Client: The target is a type II toxin-antitoxin system RelE/ParE family toxin from Candidatus Uhrbacteria: MFQVFISDDAGEFVRSLPKDAREKMKDIFRALQFYPQTKHLRMKKLTGQEVFRIRVGRYRILCEIDGKMCRIDINAINDRKDVYR

The starting binder is this antibody Fv: VH: EVQLQESGPSLVKPSQTLSLTCSVTGDRKPAFRWSWIRKFPGNKLEYMGYILINGHTYYHPSLKSRISITRDTSKNQYYLQLNSVTTEDTATYYCARIGTSYWGQGTSVTVSS VL: DIVLTQSPATLSVTPGDSVSLSCRASQSIDEDVHWYQQKSHESPRLLIKYDPNSVSGIPSRFSGSGSGTDFTLSINSVETEDFGMYFCQQGHGPHKTFGGGTKLEIK

Modelled complex:
């Protein structure tokens, strides 16, 4: 089972979300413990490294996954609507 | 609080091997990767390479024939070895957790006769 | 090999001005772009990670934007403490690289 670590910045972002979005994020973090049994998640491996992007509605989660160490680090979460300004 | 500290010689002669140590304290969990970066005179940064938590290493192509990055997880130390140095290797060397605020203070290395 | 081109090389401004620093990648790098500030005699300081994500403890006047190949660091109302070097860095490929830097200096 994978250990999932959440950065301070990602944790702050989640705490600022509306309740339903916050609970959805927590469910996704819980599901990641069972990686690679995560086919229900919209995951994309970024080219050339162990970085993954998970799409959750208008939000994106950026994480790093190491299968040998069974470890996932949630590095950032952002709101796609605000990317272009 | 996580602290990174570089140590090693400040002066190395051409053709010798530069060996630096990064000592890490205060971390609550191992970093996903540890990186070595150097800053040349003229304020240019070079990402020399890194070692992942799984032990795999990746090196800048121009350095691949003479660079080695290793670690001792029991001592929480990370090592840079650069063989066959020239005056062009004169720089300030940093160990860092890229993507975080955790950088060493840097150690200035001069390669000179 | 992914090349990051930063422009301008030098930007001279008066405190209070708002500025934008450009970073262009030789190929698409998704969100895997980070911005660092380095003042004289200091280690680099992370400002933006996985553009445009904020970093705790960084003033809100710093913001990131862009996607694909074109990325921007914006500083709204430059303060005297902001002068120094700014670097973008990509983590998209296995061979990670820095841009050439932009020097922000007082006019």
């Amino acid at each position: 089972m994978f250990q999932v670590f959440i950065s301070d910045d990602a944790g702050e972002f989640v705490r600022s979300l509306p309740k339903d979005a916050r609970e959805k994020m927590k469910d996704i973090f819980r599901a990641l413990q069972f990686y690679p049994q995560t086919k229900h998640l919209r995951m994309k491996k970024l080219t050339g490294q162990e970085v993954f992007r998970i799409r959750v509605g208008r939000y994106r989660i950026l994480c790093e996954i190491d299968g040998k160490m069974c470890r996932i680090d949630i590095n950032a979460i952002n709101d796609r609507k605000d990317v272009y300004r | 609080e996580v602290q990174l500290q570089e140590s090693g010689p400040s002066l190395v002669k051409p053709s010798q091997t530069l060996s630096l140590t990064c000592s890490v304290t205060g971390d609550r969990k191992p970093a996903f990767r540890w990186s070595w970066i150097r800053k040349f005179p003229g304020n240019k940064l070079e990402y020399m390479g890194y070692i992942l938590i799984n032990g795999h290493t990746y090196y800048h192509p121009s350095l691949k024939s003479r660079i080695s990055i290793t670690r001792d997880t029991s001592k929480n130390q990370y090592y840079l070895q650069l063989n066959s140095v020239t005056t062009e290797d004169t720089a300030t060397y940093y160990c860092a957790r890229i993507g975080t605020s955790y950088w060493g203070q840097g150690t200035s290395v001069t390669v000179s006769s | 090999d992914i090349v990051l081109t930063q422009s301008p090389a030098t930007l001279s401004v008066t405190p209070g001005d708002s500025v934008s620093l450009s970073c262009r990648a030789s190929q698409s790098i998704d969100e895997d772009v980070h911005w660092y500030q380095q003042k004289s005699h200091e280690s680099p300081r992370l400002l933006i990670k996985y553009d445009p994500n904020s970093v705790s403890g960084i003033p809100s006047r710093f913001s990131g934007s862009g996607s694909g190949t074109d990325f921007t660091l914006s500083i709204n109302s430059v303060e005297t403490e902001d002068f120094g070097m700014y670097f973008c860095q990509q983590g998209h490929g296995p061979h990670k690289t820095f841009g050439g830097g932009t020097k922000l200096e007082i006019k």

Where does it sit?

Consultant: On a face of strands, with neighbouring loops and the edge of a helix. Numbering runs sequentially along each chain; H: and L: mark the binder's heavy and light chains, and unprefixed residues are the target's. The heavy chain covers Glu64 to Asp66, Lys68, Met69 and Arg71. The light chain meets the Leu46 to Gln49 loop, strand residues including Arg53, Leu62, Asn75 and Ala76, and helical Asp9.

All structures and outcomes here come from computation, not experiment. Each trial is compared with the parent, the best design so far.

Client: Suppose the first trial introduces H:K29I+L:E31N. What happens to binding?

Consultant: It is predicted to weaken greatly, with no reliable pose. In the parent, H:Lys29 in CDR-H1 rests against Phe5 and the like-charged Arg71, while L:Glu31 in CDR-L1 forms salt bridges with Arg53 and Arg60. Isoleucine would remove a repulsion, but asparagine gives up the charge pairing. Either mutation could be responsible.

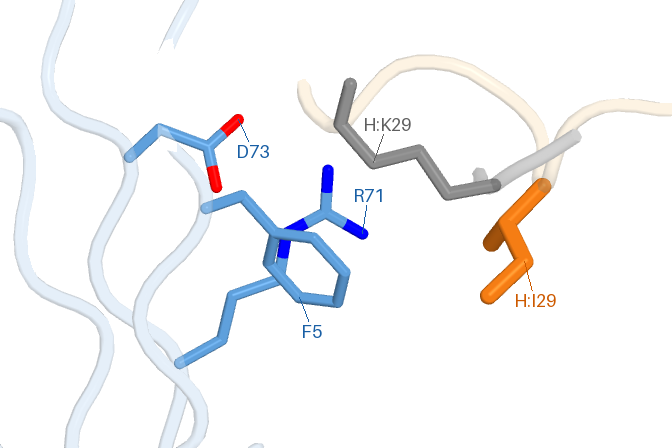
H:K29I beside target Phe5, Arg71 and Asp73, with the old side chain gray, the new one orange and target residues blue. Throughout, dashed lines are the polar contacts of just the one model drawn; the description keeps to bonds found in a majority of the models.

Client: Does H:I53V+L:D32T enhance binding?

Consultant: Yes, it enhances predicted binding, and this variant becomes the parent. In CDR-H2, the shorter H:Val53 keeps isoleucine's contacts with Asp66 and Met69 but no longer reaches Arg71. In CDR-L1, L:Asp32 hydrogen-bonded to Gln49, whereas L:Thr32 lies against Val51. L:Asp30 picks up a hydrogen bond to Gln49, and H:Phe32 trades contact with Asp73 for Glu50. Threonine's methyl group plausibly suits a valine neighbour, but the two mutations' contributions cannot be separated.

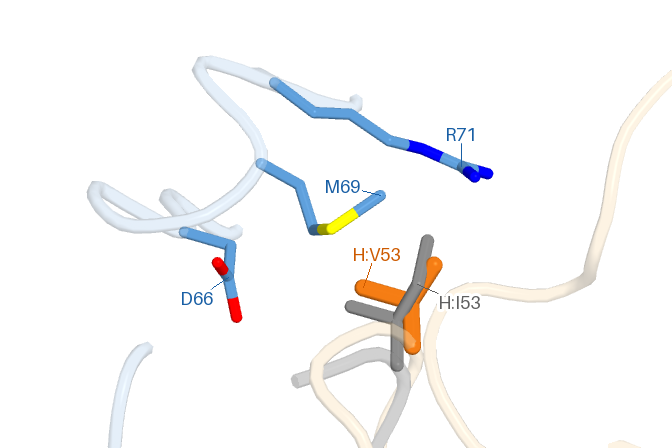
H:I53V with target Asp66, Met69 and Arg71.

Client: Would H:N54D+L:H92Y count as affinity-maturing?

Consultant: No, predicted affinity erodes sharply, and the binder cannot be placed with confidence. H:Asn54 in CDR-H2 hydrogen-bonds to Asp66 and touches Lys68. Aspartate would face Asp66 with a like charge and no donor group, a plausible cause. L:His92 in CDR-L3 only grazes Gln49, though a larger tyrosine there could also contribute.

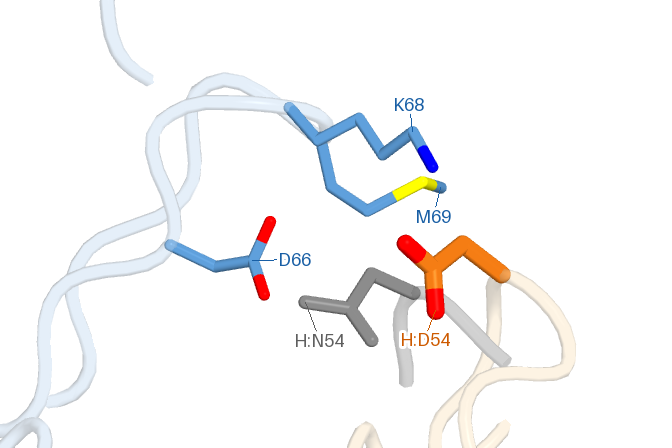
H:N54D with target Asp66, Lys68 and Met69.

Client: Does H:F32I improve binding, or is it a liability?

Consultant: It's a major predicted liability, leaving no dependable pose. H:Phe32 in CDR-H1 spreads its ring across Glu50, Glu64, Ile65 and Asp66. Isoleucine is also hydrophobic, but it is smaller and branched, so the flat ring's shape probably matters.

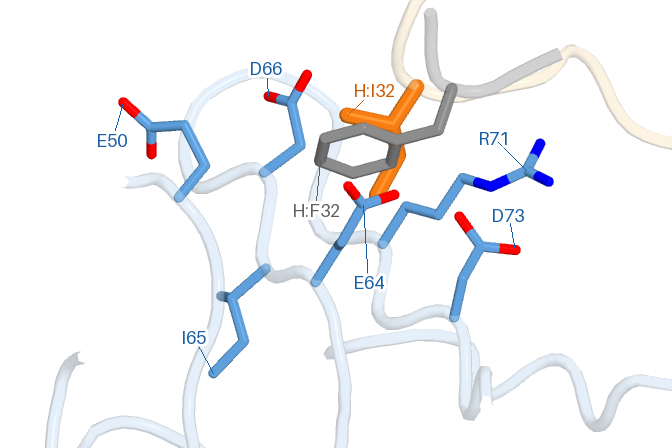
H:F32I with target Glu50, Glu64, Ile65 and Asp66.

Client: Suppose L:Y50H goes in. What happens?

Consultant: Modelled binding falls steeply, and the docking becomes uncertain. L:Tyr50 in CDR-L2 lies against Leu62, Asn75 and Ala76 and hydrogen-bonds to Asn75. Histidine's smaller, more polar ring would likely cover the nonpolar side chains less well and might not reach the same hydrogen bond.

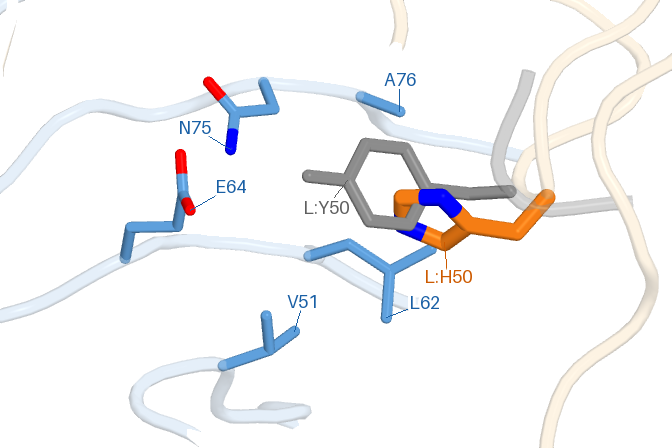
L:Y50H with target Leu62, Asn75 and Ala76.

Client: Does L:V55G+L:H92K enhance binding?

Consultant: No, it greatly reduces predicted binding, and no convincing complex emerges. L:Val55 in CDR-L2 only brushes Asp9, and L:His92 has similarly slight contact with Gln49, so the contacts don't explain this. Glycine might loosen its loop, or lysine's charge might be unwelcome.

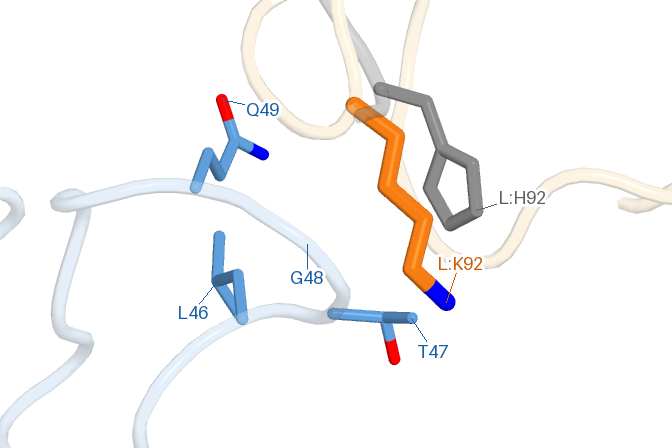
L:H92K beside the target loop from Leu46 to Gln49.

Client: Is H:P30W+L:E31Y an affinity-maturing change?

Consultant: No, computed affinity drops heavily, without a trustworthy pose. H:Pro30 in CDR-H1 makes a backbone hydrogen bond to Arg71. L:Glu31 now rests against Arg53 and Leu62 while pairing with Arg53 and Arg60. Tyrosine cannot form those salt bridges, and tryptophan replaces a compact, rigid residue with a bulky one. Both may hurt.

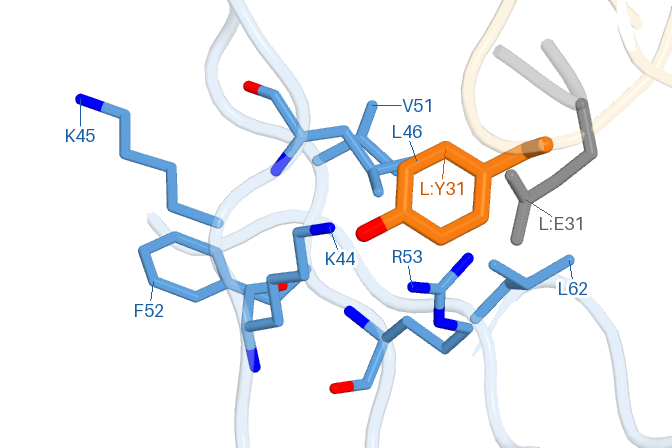
L:E31Y with target Leu46, Val51, Arg53 and Leu62.

Client: Is H:P30T an improvement or a liability?

Consultant: A severe liability in the predictions, which settle on no clear pose. Threonine could in principle make the same backbone bond to Arg71, so that contact alone doesn't explain it. Proline may hold CDR-H1 in a useful shape, which would also fit the result with tryptophan.

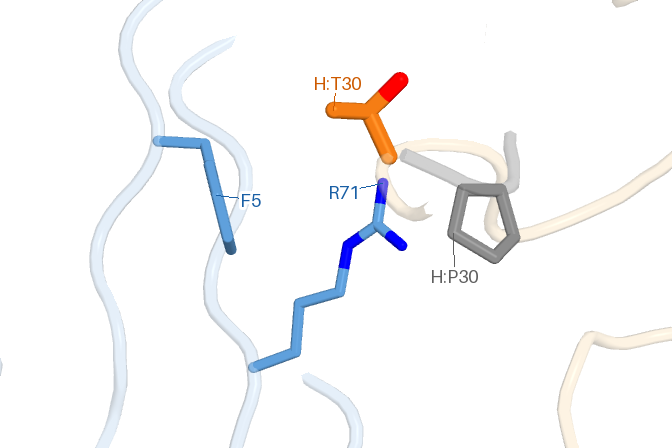
H:P30T with target Phe5 and Arg71.

Client: Suppose L:N53V is introduced. How does binding respond?

Consultant: It is predicted to improve greatly, and the mutation is carried into the new parent. This CDR-L2 position touches Ala76 and Asn78 both before and after, so new partners don't account for the gain. Asparagine made no hydrogen bond to the target here. Valine probably fills the same spot without the cost of burying an unpaired amide, and its methyl groups suit Ala76.

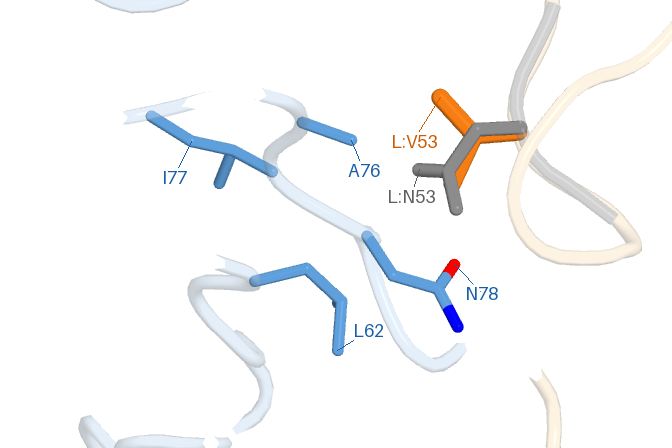
L:N53V with target Leu62, Ala76, Ile77 and Asn78.

Client: Does the H:N54R+L:G93W variant enhance binding?

Consultant: No, predicted binding is far poorer, and the antibody adopts a different pose. H:Asn54 had its hydrogen bond to Asp66 and contact with Lys68. H:Arg54 instead forms salt bridges with Asp66 and Asp73 and bonds to Glu64 through a backbone group, but sits near the like-charged Arg71. L:Gly93 in CDR-L3 skimmed Thr47 to Gln49, whereas L:Trp93 lands on Arg53, Arg60 to Leu62 and Ala76 to Asn78. These large side chains may not fit the original arrangement, and attractive local contacts need not make a better interface overall.

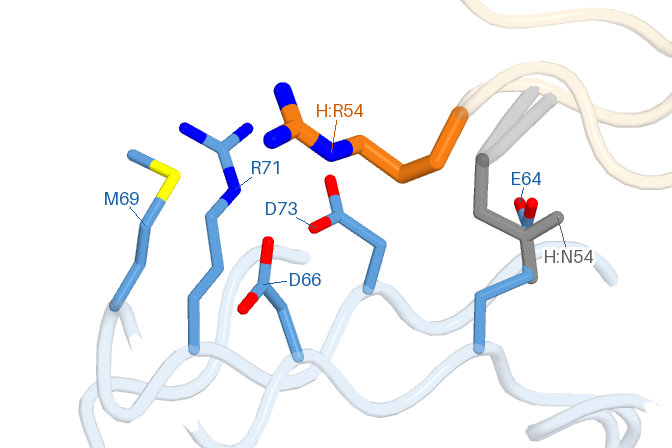
H:N54R with target Glu64, Asp66, Arg71 and Asp73.

Client: Would H:F32T+L:G93L mature affinity?

Consultant: No, expected affinity erodes badly, and the binder's position is unresolved. In this parent, H:Phe32 touches Asp73 again, along with Glu50 and Glu64 to Asp66. Threonine is probably too small to span them. Leucine adds bulk where L:Gly93 passes the target loop, so the loss cannot be assigned to one mutation.

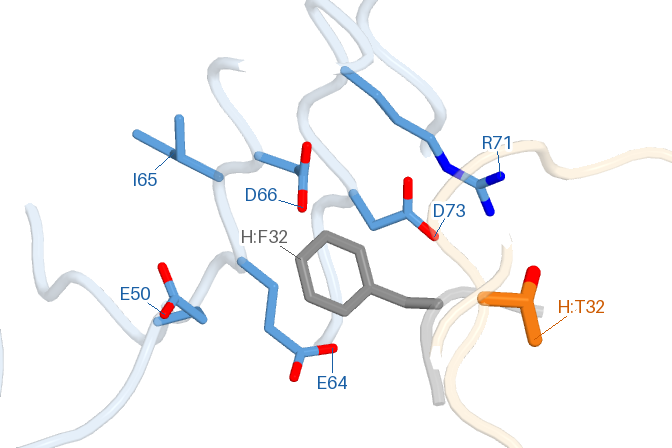
H:F32T with target Glu50, Glu64, Ile65, Asp66 and Asp73.

Client: Does H:F32Q help binding or hinder it?

Consultant: It is predicted to hinder it greatly, with no credible pose. Glutamine could offer hydrogen bonds to the acidic residues around H:Phe32, but a flexible amide seems a poor substitute for the ring's broad, rigid surface.

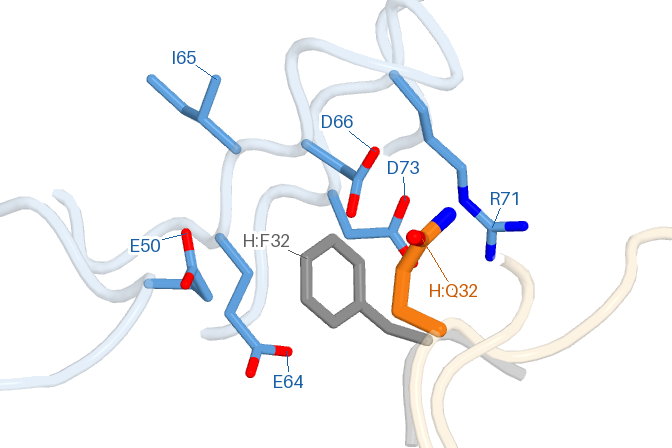
H:F32Q with target Glu50, Glu64, Ile65, Asp66 and Asp73.

Client: Suppose the next trial is L:V53Y+L:G91V. What happens?

Consultant: Binding is expected to weaken drastically, and the complex is no longer well defined. Tyrosine may be too large for the spot L:Val53 occupies against Ala76 and Asn78. L:Gly91 in CDR-L3 makes only marginal contact with Gln49, but valine could crowd it or restrict the backbone. Either would fit the result.

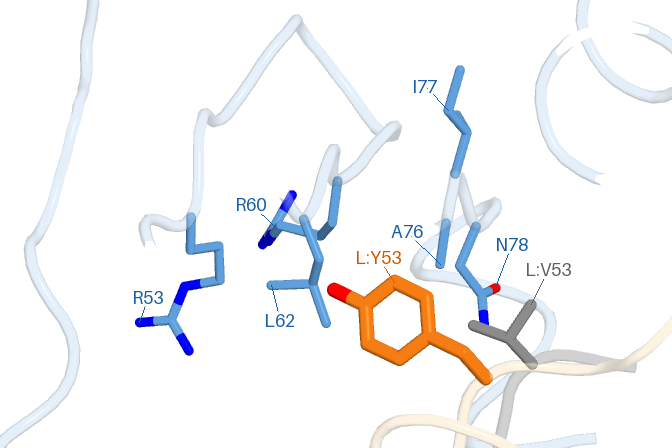
L:V53Y with target Leu62, Ala76, Ile77 and Asn78.

Client: Does L:E31N+L:G93L enhance binding?

Consultant: No, modelled binding is much reduced, and the pose is in doubt. L:Glu31 touches Leu62 and keeps its salt bridge with Arg53, which neutral asparagine cannot make. Leucine again replaces L:Gly93 beside Thr47 to Gln49. Both mutations have appeared in other unfavourable pairs, but neither is tested alone.

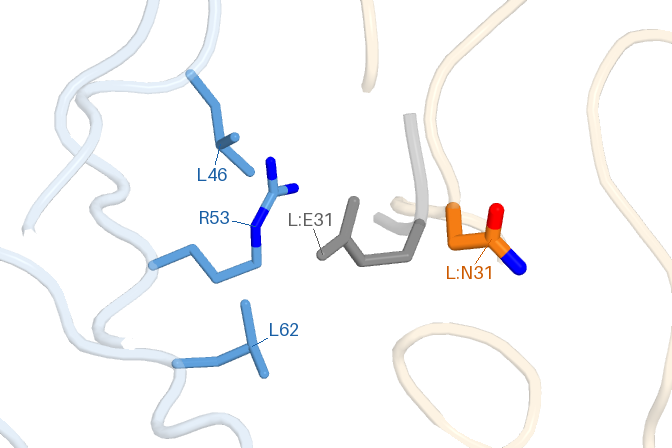
L:E31N with target Leu46, Arg53 and Leu62.

Client: Would H:F32Y+L:H92Y be considered affinity-maturing?

Consultant: No, predicted affinity declines steeply, with no secure placement. Tyrosine keeps the ring of H:Phe32 but adds a hydroxyl, which might not fit among Glu50, Glu64 to Asp66 and Asp73. However, L:His92, lightly touching Thr47 and Gln49, changes too, so this does not show that tyrosine alone is harmful at H:32.

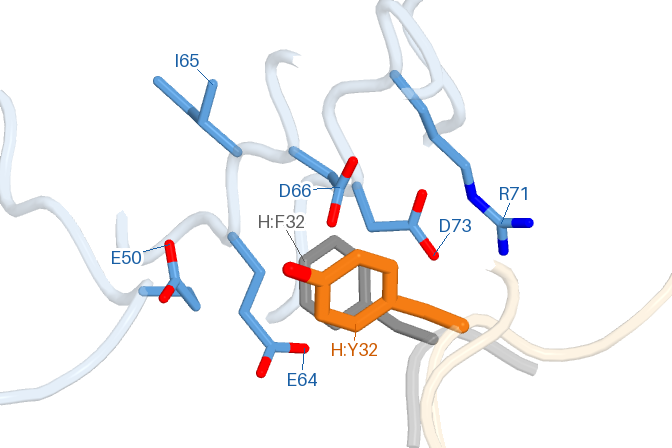
H:F32Y with target Glu50, Glu64, Ile65, Asp66 and Asp73.

Client: Does L:K49Y+L:P94N improve binding, or is it a liability?

Consultant: It's a large predicted liability, and no reliable binding mode is found. The framework residue L:Lys49 forms a salt bridge with Asp9 and a hydrogen bond to the Asn75 backbone. Tyrosine lacks its charge. L:Pro94 in CDR-L3 rests on Gly48, and asparagine could loosen that loop. Their separate effects are unknown.

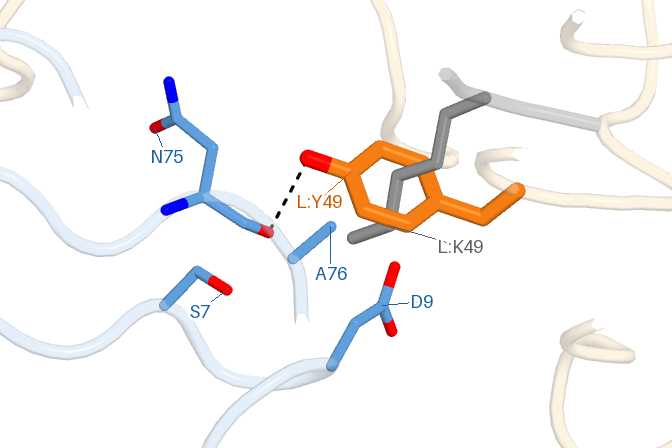
L:K49Y with target Ser7, Asp9, Asn75 and Ala76.

Client: Which design comes out best overall?

Consultant: The one carrying H:I53V+L:D32T+L:N53V. It is predicted to bind far better than the start, with a confidently modelled interface: VH: EVQLQESGPSLVKPSQTLSLTCSVTGDRKPAFRWSWIRKFPGNKLEYMGYILVNGHTYYHPSLKSRISITRDTSKNQYYLQLNSVTTEDTATYYCARIGTSYWGQGTSVTVSS VL: DIVLTQSPATLSVTPGDSVSLSCRASQSIDETVHWYQQKSHESPRLLIKYDPVSVSGIPSRFSGSGSGTDFTLSINSVETEDFGMYFCQQGHGPHKTFGGGTKLEIK

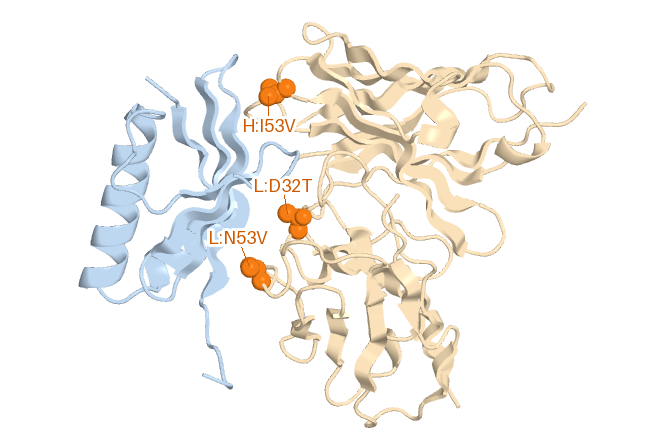
The whole final complex, with the target pale blue, the binder pale orange and side chains that differ from the start as orange spheres.

Client: So what does this target want from a binder?

Consultant: The clearest evidence comes from single mutations. The predictions favor phenylalanine at H:32 across Glu50, Glu64 to Asp66 and Asp73, and proline at H:30 beside Arg71. They favor tyrosine at L:50 on Leu62, Asn75 and Ala76, with a compact nonpolar valine at L:53 against Ala76 and Asn78. H:Val53 near Met69 and L:Thr32 on Val51 are favored as a pair.

Around these, the modelled interface uses matched polar groups: L:Glu31 with Arg53, L:Lys49 with Asp9 and H:Asn54 with Asp66. These change only in paired mutations, so their individual importance is less certain. The salt bridge from H:Arg33 to Glu64 and the hydrogen bonds from L:Ser56 to Asp9 and Glu12 are untested.

The predictions argue against shrinking the two aromatic side chains or replacing H:Pro30. More tentatively, they disfavor removing the paired charges, putting a charge at H:54, adding bulk at L:53, or altering L:Gly91 to L:Pro94, where CDR-L3 runs beside the target loop.